Side-chain changes in a minibinder against an Oxalobacteraceae head decoration protein

The site on this head decoration protein from Oxalobacteraceae posed a mixed chemical problem: a binder had to cover a leucine-rich nonpolar surface while accommodating a basic helix on one side and an acidic patch on the other. All structures and binding effects described here were inferred by computation, and none was observed experimentally.

Target sequence: MTDYTKAAARADASLRRKGGLVTLRRETQPDYDPGTGGPVPGTGGQADYIGTGVKLNYNQDDIDGTLIKQGDQQLLLSPLQRDGTKMPTPSTSDTVLIGAKAYTIADVINLEPTDVALLYTLQLRGV

Starting 64-residue minibinder: SRKEETFEVRVSEDDDEPDDAIDEAFDKMLDYIGENPSMRIDPYVDEDPDDGTFYLRFAIYFNE

Computed backbone of the complex, before any changes:
Amino acid sequence: MTDYTKAAARADASLRRKGGLVTLRRETQPDYDPGTGGPVPGTGGQADYIGTGVKLNYNQDDIDGTLIKQGDQQLLLSPLQRDGTKMPTPSTSDTVLIGAKAYTIADVINLEPTDVALLYTLQLRGV
Amino acid sequence: SRKEETFEVRVSEDDDEPDDAIDEAFDKMLDYIGENPSMRIDPYVDEDPDDGTFYLRFAIYFNE
Repeated sequence: MTDYTKAAARADASLRRKGGLVTLRRETQPDYDPGTGGPVPGTGGQADYIGTGVKLNYNQDDIDGTLIKQGDQQLLLSPLQRDGTKMPTPSTSDTVLIGAKAYTIADVINLEPTDVALLYTLQLRGV
Repeated sequence: SRKEETFEVRVSEDDDEPDDAIDEAFDKMLDYIGENPSMRIDPYVDEDPDDGTFYLRFAIYFNE
């Protein structure tokens, strides 16, 4: 059996050598508690997934004003979180945090040739 | 002016060390990044439907 699952760990190790801390932030709806008539405390809200990424600046030749806009940045995001668990596949509804800055996600491209993600490529846009 | 580099790494389930090919592709990609922080990378996969072979391809666009 060909084991491509180790490839994600290899990609993560390479990104850790060059990249920095990146947080993927996802909003979830809280659970409902019929006993109180309100949300269950500690459910819903934000989920943060801490991983590794490399942020790149688009060059001026790439900026076309429609698909890639001035100020957009590309993020190469590890398929694993810092704790070694899977980084959830990002969606355009997630938020990316790098340092003190927040970004929206304009596009996501998954590199997953065998159903194992090896890299997420995100187009980031400033909030 | 804008420059373009493209490289590929063939990965097959028949290869002795398919993880090493993937590792090499990522190291090469990251070496380009270390040398040119203003770049765009378009990774993609071409799969051969008949034999489980795929190609990791990286089109890299940067200015000199």

The binder's helix lay against the target's basic helix and neighbouring leucines, while its strands and loops covered the rest of the site. Each round altered the working design, meaning the best so far, and was judged against it.

Round 1. M39H changed a binder loop methionine that rested on target L56 and shared a backbone hydrogen bond with target N57. The change appeared to have little effect on predicted binding and was not kept. Histidine only grazed target L56, N57 and N59, so the methionine's contacts seemed dispensable in this setting.

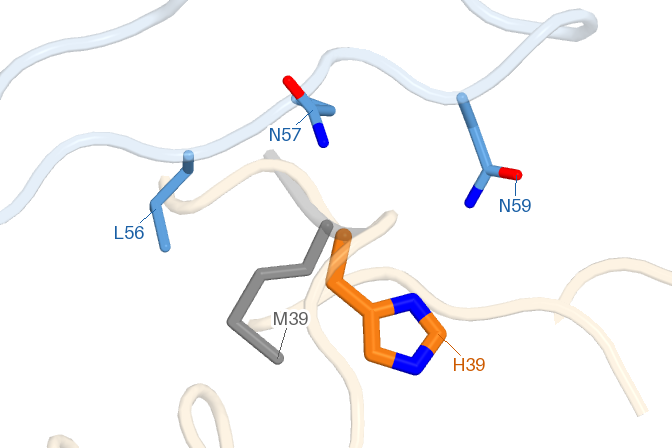
M39H with target L56, N57 and N59, showing the old side chain in gray, the new one in orange and target residues in blue. Each close-up shows one of several predicted models, with close polar atoms joined by dashes; the description keeps to bonds found in a majority of the models.

Round 2. E13K/D20I/I41V altered a loop contact with target T2, a helix salt bridge to target R10 and a second-strand contact with target L56, respectively. The prediction was a gain in affinity, and this became the working design. Binder K13 and I20 made little contact, while V41 retained a backbone hydrogen bond to target Q74 and now met target L76. Binder D19 took over the salt bridge, and binder P37 gained a backbone hydrogen bond with target N57. No single change could be credited.

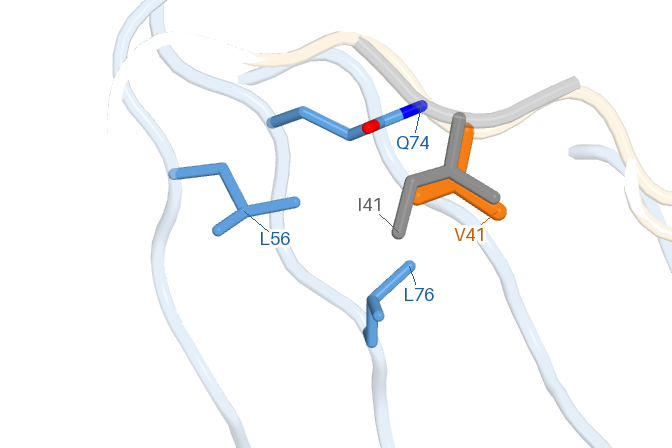
I41V with target L56, Q74 and L76.

Round 3. I22L replaced a helix isoleucine lying against target Y4, A7 and L118. In modelled binding, the variant was impaired. Leucine held only Y4, and binder M29 lost target L76, suggesting that branching mattered even between side chains of equal size.

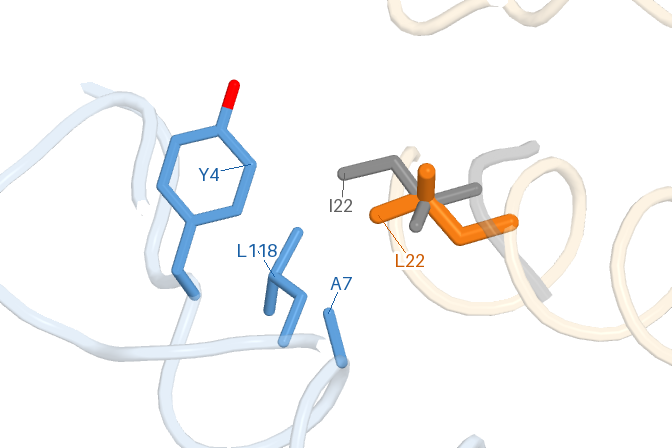
I22L with target Y4, A7 and L118.

Round 4. F26W enlarged the helix aromatic that covered target A11, L118 and L119. It was predicted to impair binding severely. No reliable bound arrangement emerged, so new contacts could not be assigned; the indole may have been too large for the space.

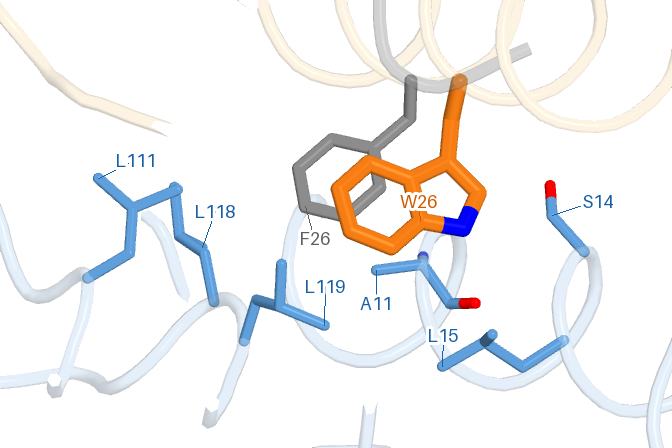
F26W with target A11, S14, L15, L111, L118 and L119.

Round 5. M39I put a branched side chain at the loop position whose backbone bonded to target N57. It appeared to weaken predicted binding. Isoleucine kept that bond and added contact with target L56, but the bond from binder P37 to target N57 disappeared, possibly because the loop shifted.

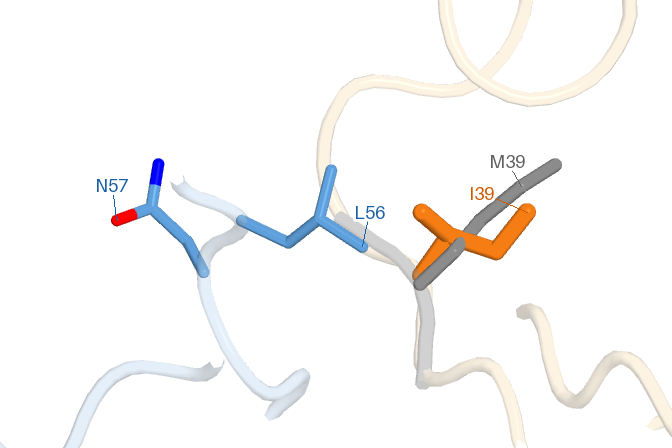
M39I with target L56 and N57.

Round 6. V45R introduced a long, charged side chain where the second strand touched target P113. The computed result was a loss in affinity. Arginine still touched P113 and hydrogen-bonded to its backbone, but binder P43 lost target L111. The new polar bond may not have repaid the disturbed nonpolar packing.

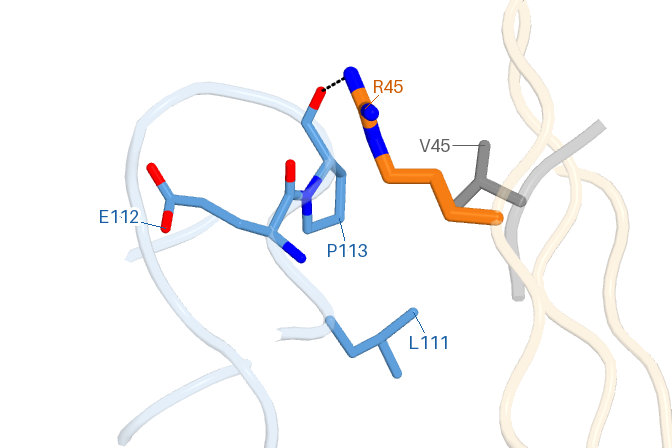
V45R with target L111, E112 and P113.

Round 7. P18A removed a loop proline resting on target T2. Predicted binding was impaired. Alanine only brushed target M1, and binder I22 lost target Y4. The rigid proline probably helped position the start of the binder helix against the target's N-terminus.

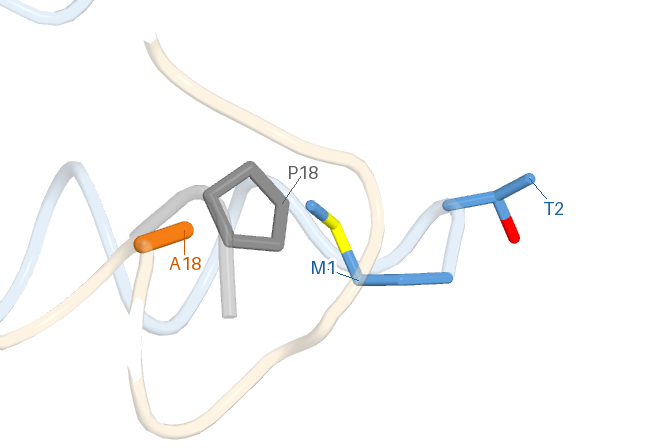
P18A with target M1 and T2.

Round 8. R2K exchanged a first-strand arginine that touched target D61 and formed a salt bridge with target D62. The change probably impaired binding, according to the prediction. Lysine preserved both interactions, so the contacts did not explain the loss.

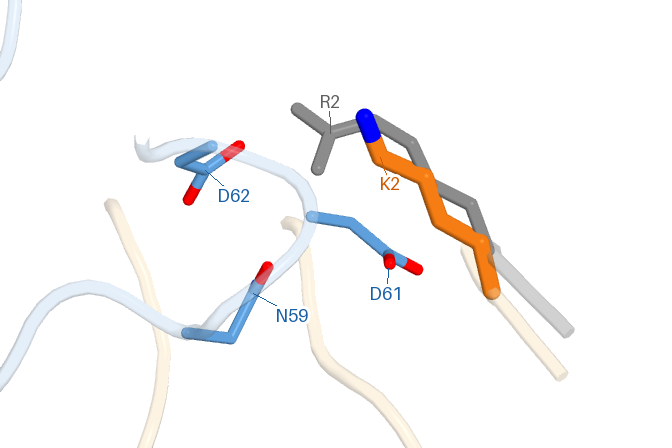
R2K with target N59, D61 and D62.

Round 9. I22M placed a flexible, unbranched chain at the helix position touching target Y4, A7 and L118. It appeared to reduce modelled binding. Methionine lost Y4 and binder M29 again lost target L76, although binder D23 gained a salt bridge to target R17. As in round 3, isoleucine's shape seemed better suited to reaching all three partners.

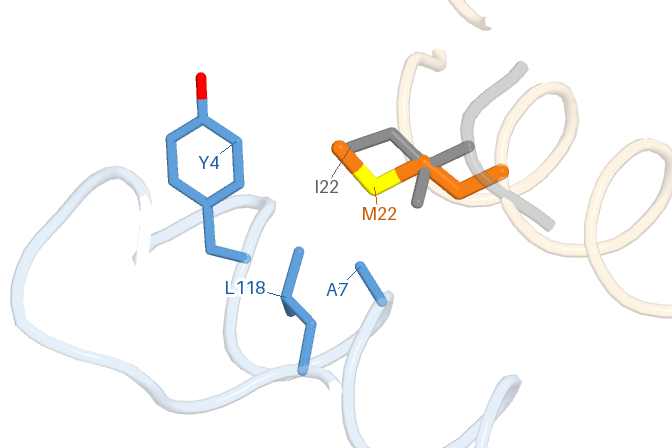
I22M with target Y4, A7 and L118.

Round 10. I33V shortened a residue late in the helix that lay against target L56. The calculation indicated a gain in affinity, and the change was carried forward. Valine kept that contact, and binder F26 additionally reached target S14. The smaller side chain may have let the helix settle more favorably.

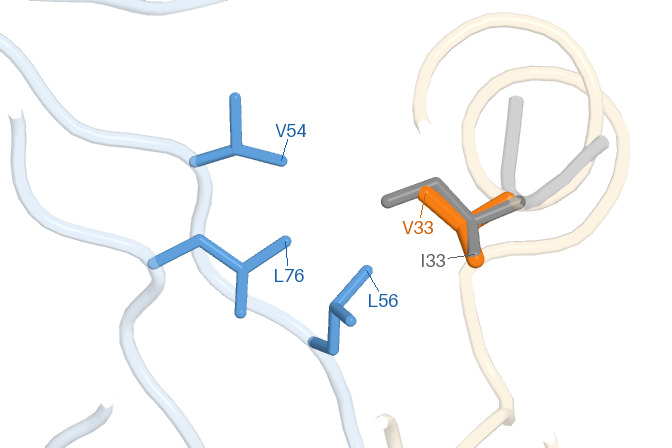
I33V with target V54, L56 and L76.

Round 11. F26V/D42G/P43S altered the helix and second strand. Binder F26 had covered target A11, S14, L15 and L119, binder D42 had grazed target I109, and binder P43 had met target L111 and T121. In predicted binding, the variant was greatly impaired. Valine scarcely reached target S14, glycine made no stable contact, and serine hydrogen-bonded to target T121. Hydrogen bonds to target S14 and N57 were also lost. Reduced nonpolar coverage was a plausible cause, though the three effects could not be separated.

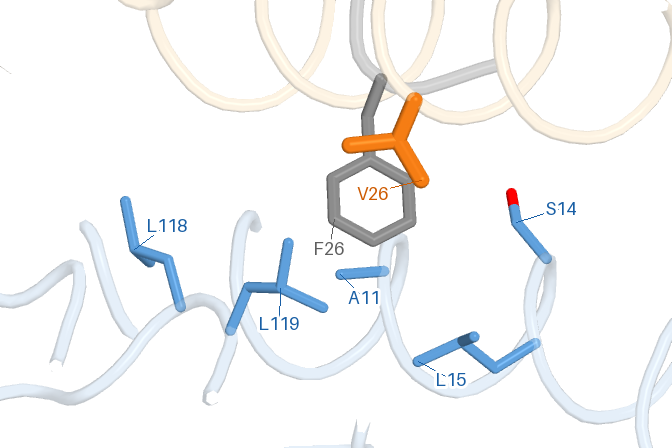
F26V with target A11, S14, L15, L118 and L119.

Round 12. F54V removed a third-strand aromatic ring that contacted target Y4 and P113. It was predicted to improve binding and entered the working design. Valine only skimmed both residues, but binder L56 moved from target L111 to P113, and binder D23 gained a salt bridge to target R10. Less bulk may have allowed the surrounding residues to fit better.

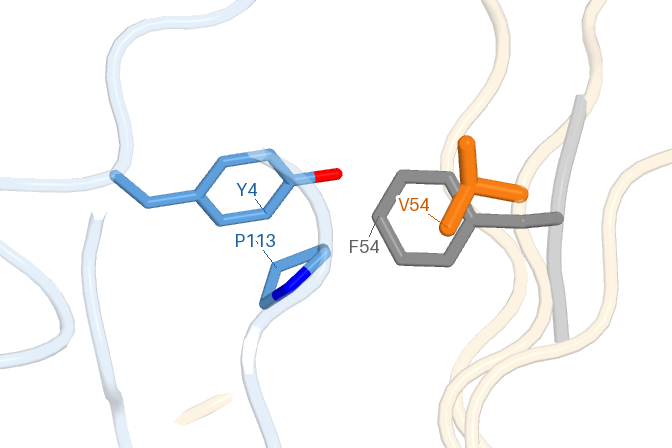
F54V with target Y4 and P113.

Round 13. D23G removed a helix side chain that paired with target R10 and hydrogen-bonded to target S14. It appeared to improve computed binding and was retained. Glycine hardly touched either residue, while binder F26 shifted from target S14 and L15 to L118. Repositioning of that ring perhaps outweighed the lost polar bonds and glycine's usual cost to a helix.

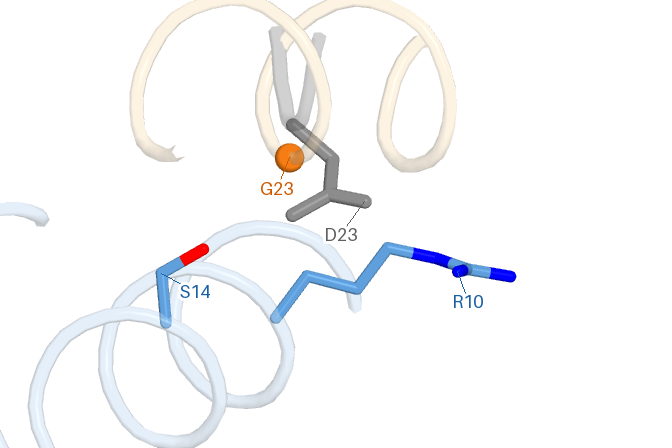
D23G with target R10 and S14.

Round 14. M39H was tested on the current working design, in which the methionine's backbone still bonded to target N57. The prediction was a large loss in affinity. Histidine made only glancing contacts, both loop bonds to target N57 vanished, and binder N63 lost target N59. The bond from binder P37 had not existed in round 1, which may explain why the same change had been tolerated then.

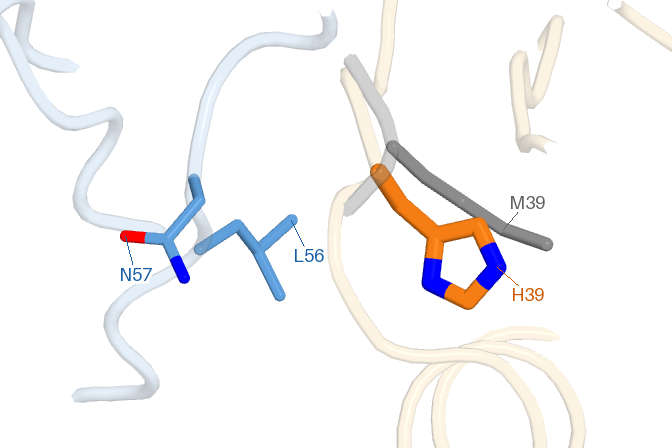
M39H with target L56 and N57.

Round 15. A59T enlarged a third-strand residue that had no stable target contact. Modelled binding was strongly impaired. Threonine did not engage the target either, and although binder D19 lost packing against target R10, the contacts did not account for so large an effect.

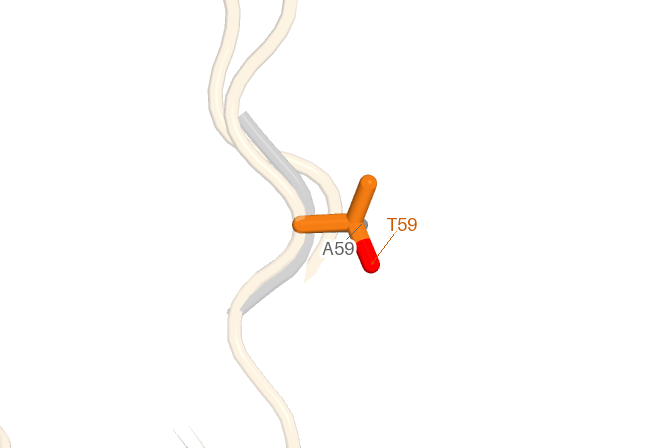
A59T, with no target residue near enough to be drawn.

Round 16. F7L/M39H/D46H changed two strand residues without stable target contacts, along with the loop methionine bonded to target N57. The combination was predicted to weaken binding greatly. Binder L7 and H46 stayed unengaged, while H39 touched target Y58 and hydrogen-bonded to target N59 and D62. Both backbone bonds to target N57 were again lost, a plausible cause, although the strand changes may have contributed.

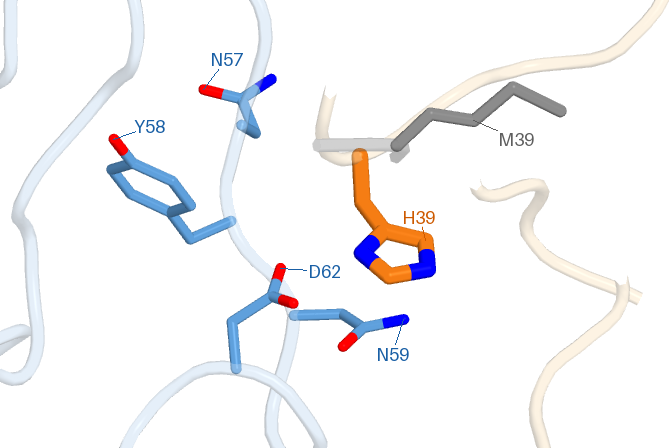
M39H with target N57, Y58, N59 and D62.

Round 17. N63Y placed an aromatic ring at the end of the third strand, where asparagine touched target N59. It appeared to impair predicted binding. Tyrosine reached target N59 and D61, but binder R2 and R40 lost packing against target D61 and D62, respectively. The ring may have crowded the arginines at the acidic patch.

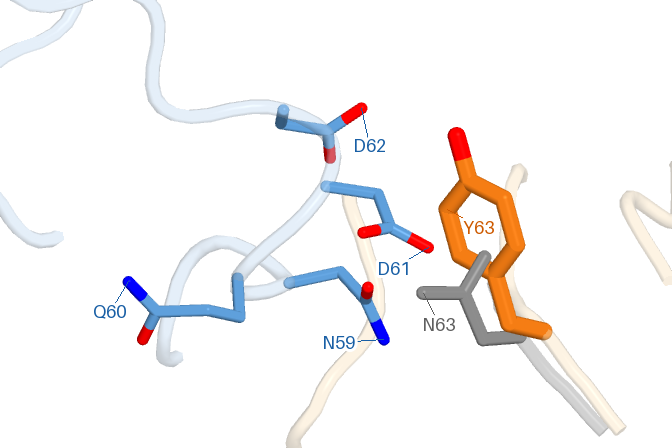
N63Y with target N59, Q60, D61 and D62.

Round 18. K13Y/I22L/D27S replaced a loop lysine grazing target T2, the isoleucine against target Y4, A7 and L118, and a helix aspartate bonded to target S14 and R17. The computed outcome was a loss in affinity. Tyrosine remained peripheral, leucine held only target A7, and serine offered target R17 a hydrogen bond in place of a salt bridge. I22L had been unfavorable alone in round 3 and probably contributed.

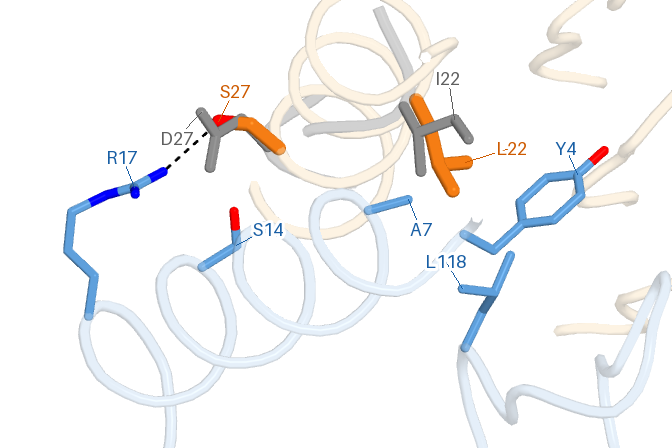
I22L and D27S with target Y4, A7, S14, R17 and L118.

The best design was the one from round 13, carrying E13K/D20I/D23G/I33V/I41V/F54V. It was predicted to bind far better than the starting design, and its interface was modelled with confidence.

Final sequence: SRKEETFEVRVSKDDDEPDIAIGEAFDKMLDYVGENPSMRVDPYVDEDPDDGTVYLRFAIYFNE

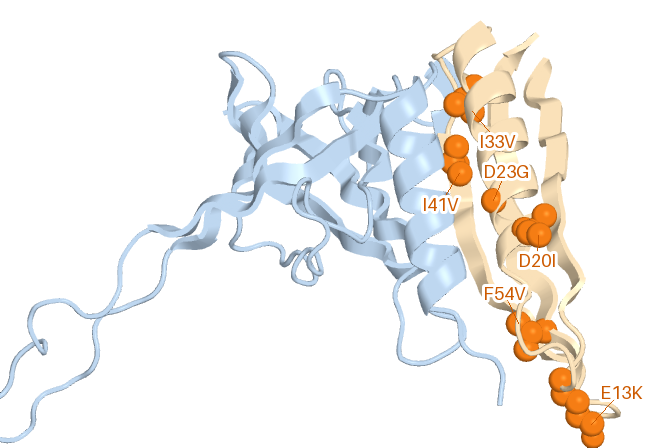
The final complex, with the target in pale blue, the binder in pale orange and side chains that differ from the start as orange spheres.

The predictions favored a nonpolar centre of closely matched shapes: binder I22 against target Y4, A7 and L118, binder F26 against target A11, L118 and L119, and binder P43 against target L111, L119 and T121. Compact valines suited binder positions 33, 45 and 54, with another accommodated at 41, while glycine was preferred to aspartate at 23 and proline to alanine at 18.

Around this centre, the favored design matched charges, with binder D19, D27 and D31 facing target R10, R17 and K18, and binder R2 and R40 facing target D62. The backbones of binder P37 and M39 bonded to target N57. The predictions disfavored disturbing that loop, reshaping binder positions 22 or 26, and introducing lysine at 2, arginine at 45, threonine at 59 or tyrosine at 63. Added contacts generally did not help when they displaced established ones.